# Mutating a minibinder against a HigB family toxin

The target was a bacterial HigB family toxin from a type II toxin-antitoxin system: MHVITRRKLNEFAQIHITAKGPLDAWFKIVSRVAFHNLMEIRAIFPATDDVRGLCVFNIGGNKFRLVTKVEYRWQKVFIMAVMTHEEYDRDTWKPKRQKK

The starting design was a helical minibinder of 78 residues: NKEAEKDIKRFRKMIRKYRREIKRGNVDPEEIAESIFERGERVFDHIDDDKLEDEILGLVLDAIEEIKEQMAKEEAAQ

Structure prediction before any mutation:
Amino acid sequence: MHVITRRKLNEFAQIHITAKGPLDAWFKIVSRVAFHNLMEIRAIFPATDDVRGLCVFNIGGNKFRLVTKVEYRWQKVFIMAVMTHEEYDRDTWKPKRQKK
Amino acid sequence: NKEAEKDIKRFRKMIRKYRREIKRGNVDPEEIAESIFERGERVFDHIDDDKLEDEILGLVLDAIEEIKEQMAKEEAAQ
């Protein structure tokens, strides 16, 4: 799939050097594989979850979370955010729920 | 960089135009999506600011969601 963009990954790895290797490994796999649904993603990344339409990967064991939007039809993966597990648990990254 | 700012401004305007055309149903949603990705990739290469990157990403993803909604309506109408 085509990953858009590595900029956030590279900046995070500059601050969190232990994320560089795991993020590079994630990027290599995702760039080379055509995933068609979450089940195919979970076959390679078993702990991956769907949260409000976003695909969340565990990176570096449980140290980091990579939040993406996956567009299977166009084979695009958008990097929304990358953060520590602690930042992720604070729920500040989640999109707002729709209100009626 | 002034050239990057001009490219981003043009991209915002293009996205707003495409979103209106998608809602009217007078365009091929797949062709519009491919154009958004192609032109968006060039703009993303020029962005070096997280806040601006997030804005452009939001515009792209909002437009793609509208395209998916329009495609679903057209499939249901067949």

The site spanned a stretch of target strands bearing H2, I4, K69, E71, K76, F78 and M80. On one side lay R73 and W74, and on the other the loop residue T5 and a helix carrying R7, K8 and E11. The binder met this surface mainly through its helices 2 and 3.

All structures and outcomes here were computed, and experiments might show something different. Each variant was compared with the template, meaning the best design up to that point. Mutations always refer to the binder, and target residues are marked as such.

1. The first variant combined I47M, in the loop after helix 2, with D50K in helix 3, and predicted affinity fell. Residue 47 only grazed target R7 in either form. D50 had made a salt bridge with that arginine, whereas lysine found no lasting partner, even with the acidic target E11 nearby. The lost bridge was the likelier cause, although neither mutation was tested alone.

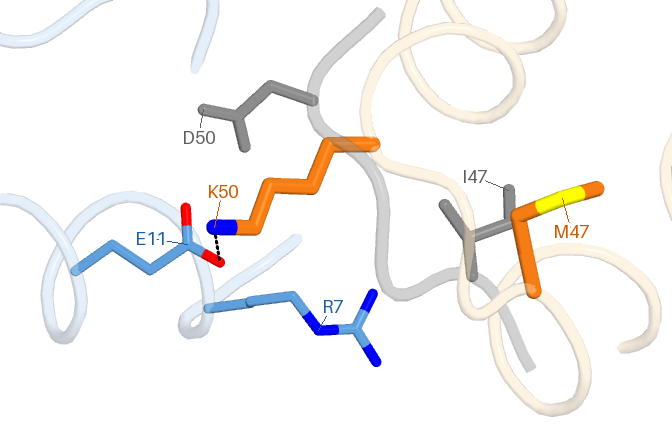
D50K and I47M beside target R7 and E11, with old side chains in gray, new ones in orange and target residues in blue. In every panel, a dashed line is a polar contact in that particular model; the text counts only contacts that most of the models share.

2. E30D, in helix 2, left predicted affinity about where it was. The shorter acid kept the salt bridge to target R73 and the hydrogen bond to target W74, but no longer rested against the tryptophan. Binder E34 gained a salt bridge to target K76, perhaps in compensation. The starting design remained the template.

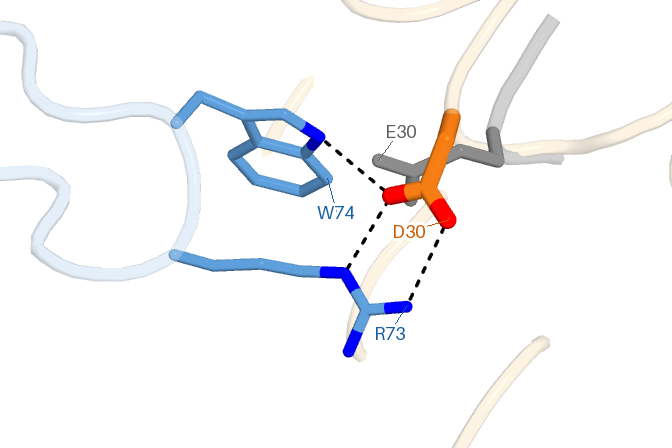
E30D with target R73 and W74.

3. K68Y, in helix 3, was computed to be strongly unfavorable. The lysine had paired with target E71 and lain against target W74, though close to the like charge of target K69. Tyrosine offered a bulky ring in place of a flexible, charged chain. The variant could not be placed reliably on the target, so blaming the missing salt bridge remained an inference.

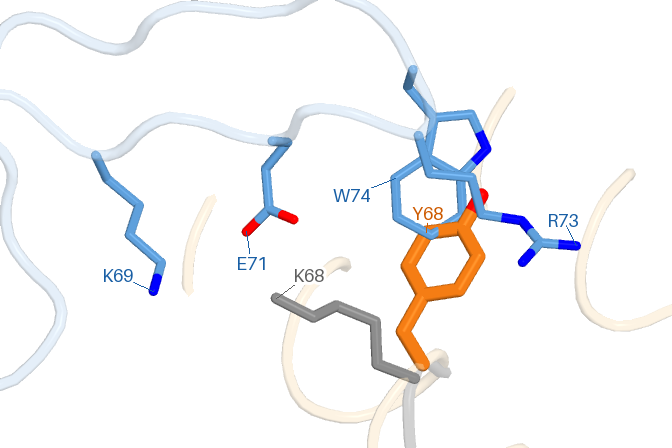
K68Y laid onto the earlier design's pose, with target K69, E71, R73 and W74.

4. With D54Y in helix 3, the design ranked lower. A salt bridge to target K8 gave way to glancing contact with target M80 and P95. Elsewhere, binder D50 lost its bridge to target R7, binder E53 its hydrogen bond to target T5, and binder E30 its packing against target W74. The ring apparently offered too little to repay these losses.

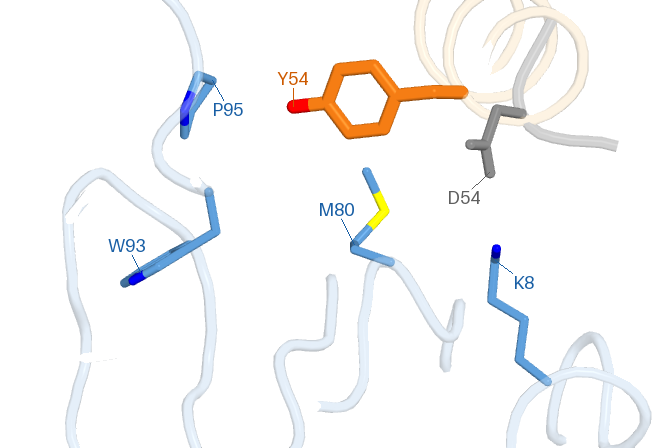
D54Y with target K8, M80, W93 and P95.

5. The predicted effect of F37I, in helix 2, was neutral. Isoleucine covered target W74, K76 and F78 as phenylalanine had, suggesting that an aromatic ring was not essential. Binder E41 gained contact with target I4, while binder E30 settled against target R73 and exchanged its hydrogen bond to target W74 for one involving the backbone. The template stayed the same.

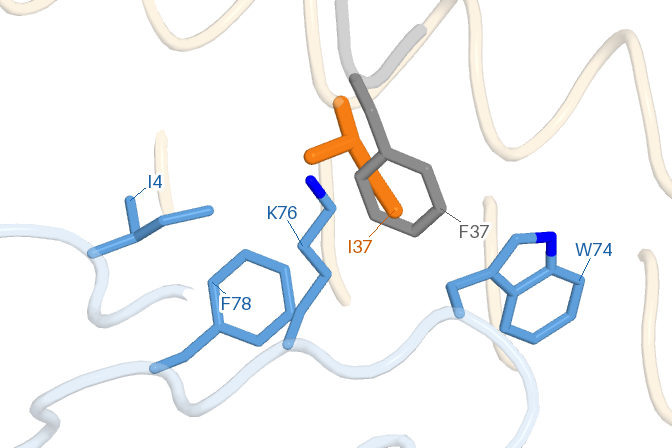
F37I with target I4, W74, K76 and F78.

6. E30D returned alongside I67L in helix 3, and predicted affinity rose. D30 again kept its polar links to target R73 and W74, leucine lay against W74 as isoleucine had, and binder E53 lost its salt bridge to target K8. Since E30D alone had been neutral, the gain probably came from I67L or from the pairing. Leucine may have fitted the tryptophan better, but the contacts did not show why. This variant became the template.

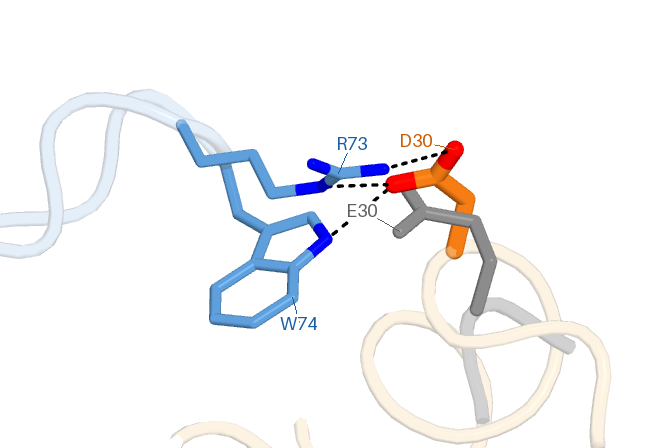
E30D beside target R73 and W74.

7. The modelled interface deteriorated with F44H in helix 2. Phenylalanine had touched target I4 and T5, while histidine reached only T5. Histidine is also more polar, and the cost of shielding it from water may have made it a poor match for this spot.

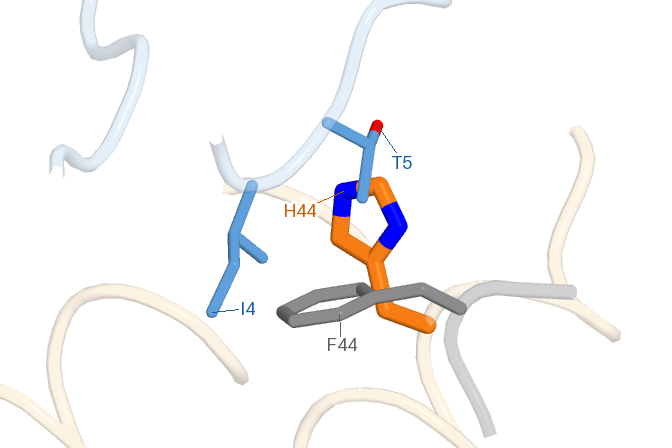
F44H with target I4 and T5.

8. E53K, a charge reversal in helix 3, had a negative predicted effect. The glutamate had hydrogen-bonded to target T5 and lain along target R7 in a salt bridge. Lysine paired with target E11 instead, and R7 exchanged its bridge to binder D50 for one to binder D48. These new pairings seemed a poor substitute for the original network.

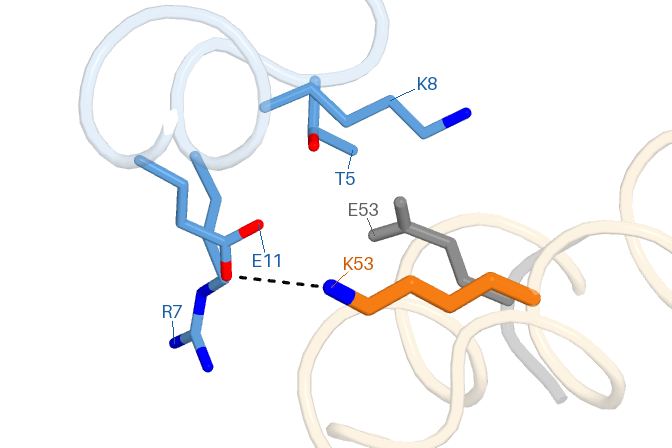
E53K with target T5, R7, K8 and E11.

9. The variant carrying F37L ranked lower. Leucine still met target W74, K76 and F78, binder E41 gained contact with target I4, and binder E53 recovered its bridge to target K8, so the contacts did not explain the decline. Given that isoleucine had been tolerated on the earlier template, side-chain shape may have mattered as well as hydrophobicity.

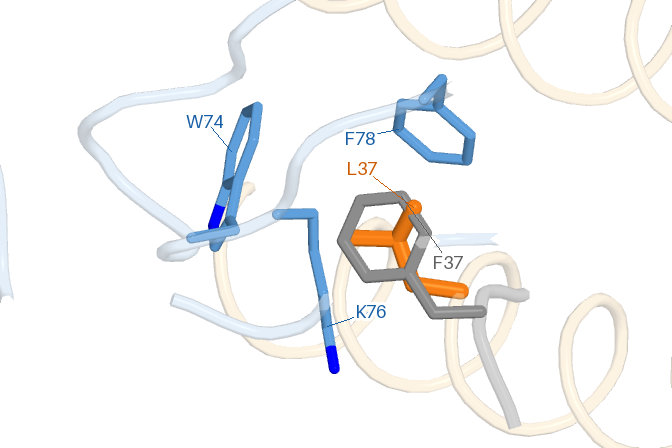
F37L with target W74, K76 and F78.

10. When E53R and I64E were made together in helix 3, predicted affinity fell sharply. No reliable binding arrangement emerged. In the template's geometry, arginine would have faced the positive target R7, and glutamate would have replaced a nonpolar side chain lying against target E71 and W74. Either could have caused charge repulsion, and their effects could not be separated.

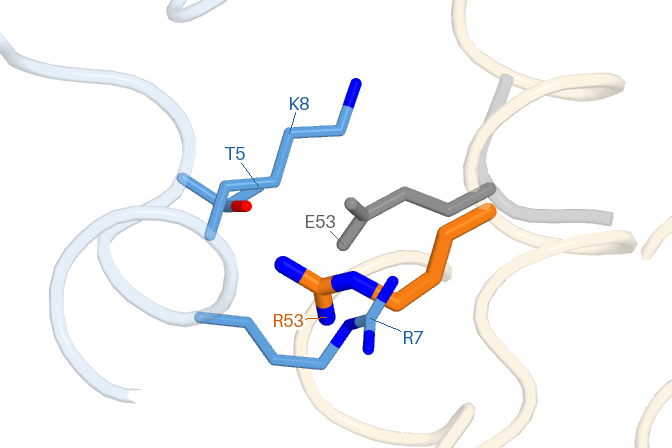
E53R laid onto the earlier design's pose, with target T5, R7 and K8.

11. The combination of F44V, I47G, L61I and K68G, running from helix 2 through the loop into helix 3, ranked far lower. The binder sat differently on the target. V44 left target I4 and T5 and only brushed target T92, while G47 had no stable partner. Residue 61 kept target K69 but traded target F78 and M80 for target G53, and G68 could not bridge to target E71. Removing so much side-chain bulk plausibly undermined the original fit, though no single mutation could be blamed.

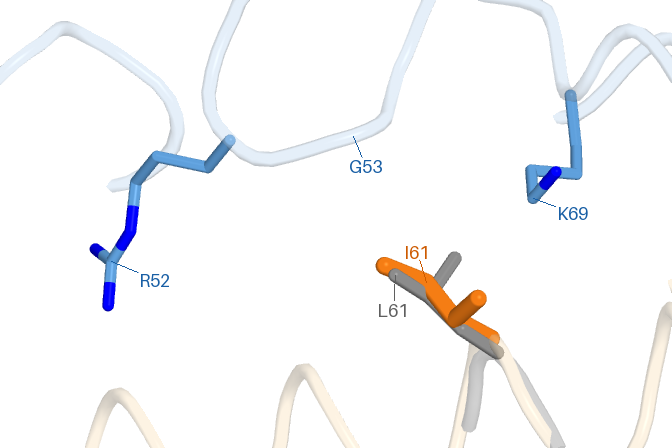
L61I with target R52, G53 and K69, the old binder laid onto the new pose.

12. D49I in the loop and L61Y in helix 3 were together computed to be highly unfavorable. D49 had only skimmed target R7, whereas L61 had nestled among target K69, F78 and M80. A larger, hydroxyl-bearing ring may not have fitted there. However, the variant's placement was too uncertain to show this, and the loop mutation could also have contributed.

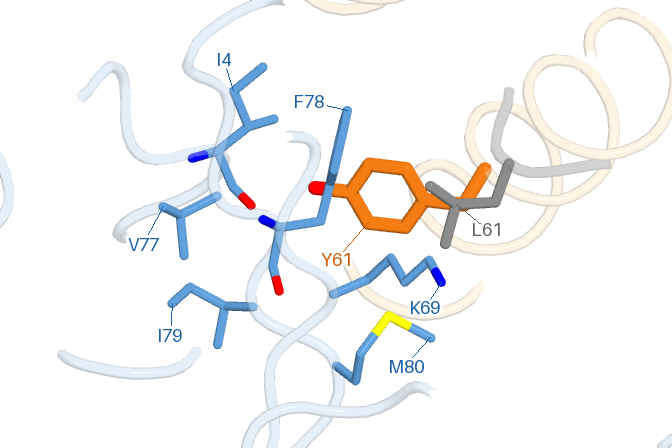
L61Y laid onto the earlier design's pose, with target I4, K69, V77, F78, I79 and M80.

13. Pairing E34K in helix 2 with E53K made the modelled interface deteriorate markedly. In the template, E34 had bridged to target K76, but K34 made no persistent contact. K53 sat near the like charge of target R7, binder D50 lost its bridge to that arginine, and binder F44 slipped off target I4. Both reversals removed acids from basic partners, which probably accounted for the decline.

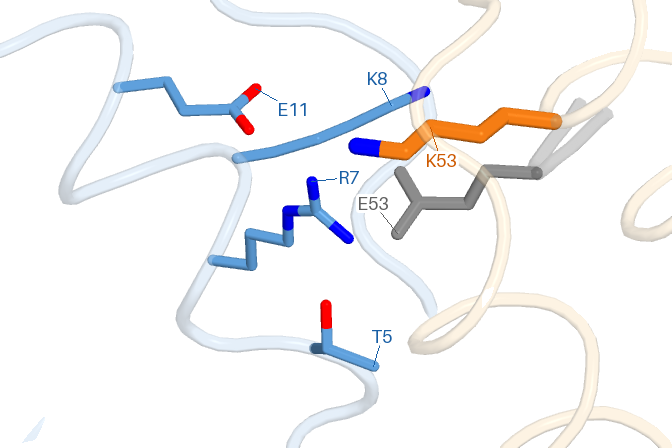
E53K beside target T5, R7, K8 and E11.

14. Predicted affinity fell with P29F, early in helix 2. Proline had made only faint contact with target R73 and W74, and phenylalanine found no regular partner. So small a change at the interface explained little. Proline often suits the start of a helix, so the cost may have lain in the binder's own structure.

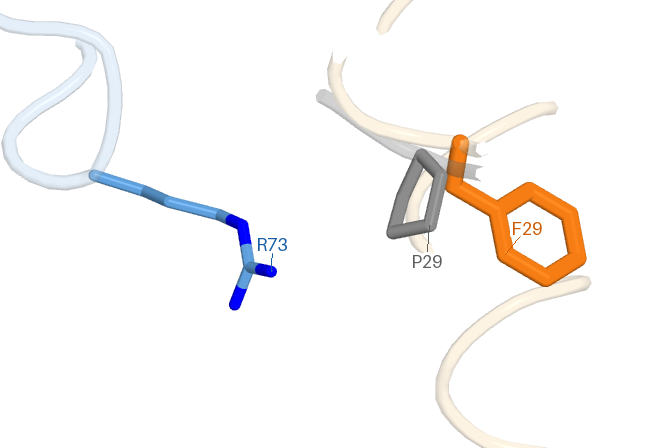
P29F with target R73.

15. F37Y together with E53V had a strongly negative predicted effect. Tyrosine retained the contacts with target W74, K76 and F78. Valine lost the hydrogen bond to target T5 and the salt bridge to target R7, which it scarcely reached. That pointed toward position 53, although F37L had shown that position 37 could do harm without changing partners.

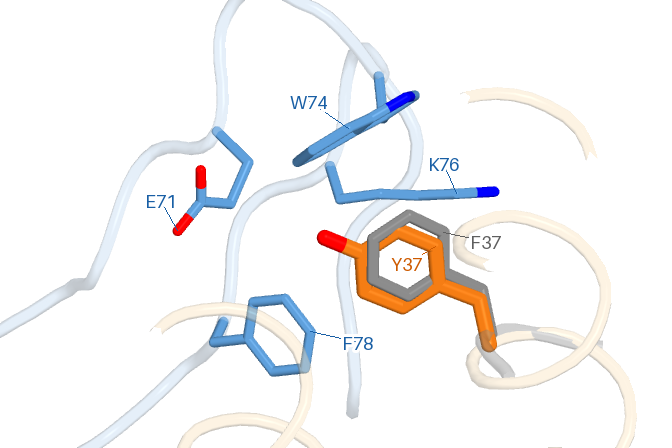
F37Y with target E71, W74, K76 and F78.

16. With F44L, the modelled interface improved. Leucine touched target T5 but no longer target I4, which binder E41 now contacted. Histidine had lost the same contact and ranked lower, so reaching I4 from this position was unlikely to be decisive. Leucine's nonpolar character and shape may have suited the site better. The mutation joined the template.

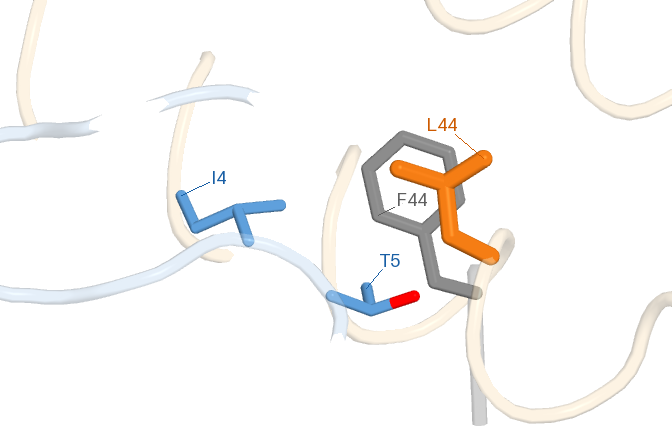
F44L with target I4 and T5.

17. A variant combining N1S at the amino terminus, I15V in helix 1, F37I in helix 2 and V60I in helix 3 ranked higher. Positions 1 and 15 had no consistent target contact before or after. I37 kept target K76 and F78 but left target W74, and I60 met F78 as valine had. Binder E41 gained packing against target H2, while binder E34 lost its bridge to target K76. The isoleucines may have fitted more snugly around F78, but credit could not be assigned to any one mutation. All four were kept.

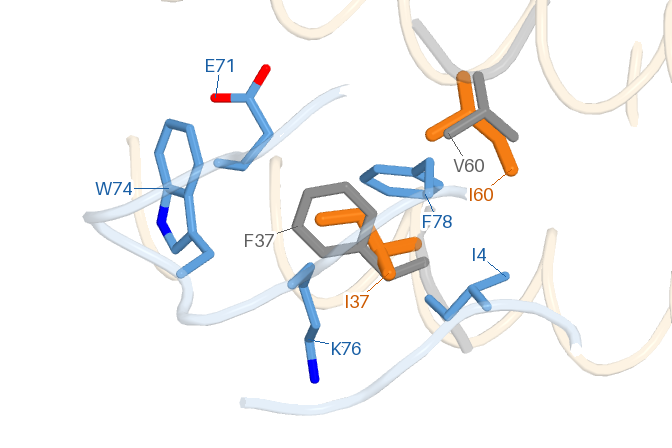
F37I and V60I with target I4, E71, W74, K76 and F78.

The best design overall carried N1S, I15V, E30D, F37I, F44L, V60I and I67L. It ranked far higher than the starting design, and its interface was predicted with confidence.

Its sequence was: SKEAEKDIKRFRKMVRKYRREIKRGNVDPDEIAESIIERGERVLDHIDDDKLEDEILGLILDAIEELKEQMAKEEAAQ

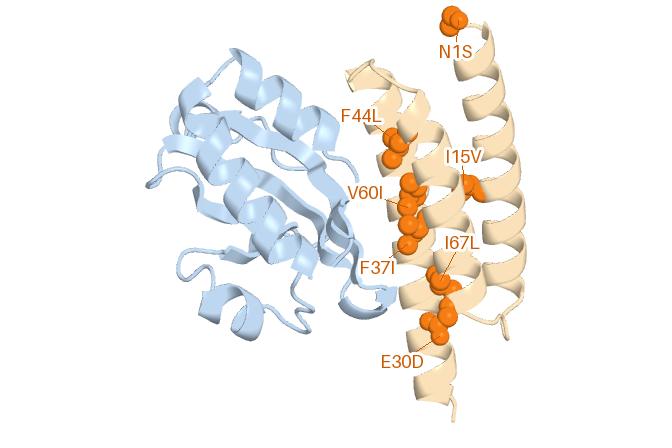
The whole final complex, with the target in pale blue, the binder in pale orange and side chains that differ from the start as orange spheres.

For this target, the predictions favored a nonpolar center bordered by complementary charges. Binder I37, I60 and L61 gathered around target F78, while binder A33, I64, L67 and M71 lay against target W74. Shape appeared to matter: position 37 accepted phenylalanine or isoleucine more readily than leucine, whereas position 44, beside target T5, preferred leucine to phenylalanine or histidine.

Around that center, the predictions favored acids at binder positions 50, 53 and 54 facing target R7 and K8, either acid at position 30 facing target R73, and lysine at position 68 facing target E71. Binder E41 supplied a hydrogen bond to target H2, though it was never varied. The changes to avoid were removing or reversing the acids near target R7 and K8, and placing aromatic rings at binder positions 29, 54 or 68. Tyrosine at 61, an acid at 64 and several simultaneous truncations also looked unfavorable, on the less certain evidence of combined mutations.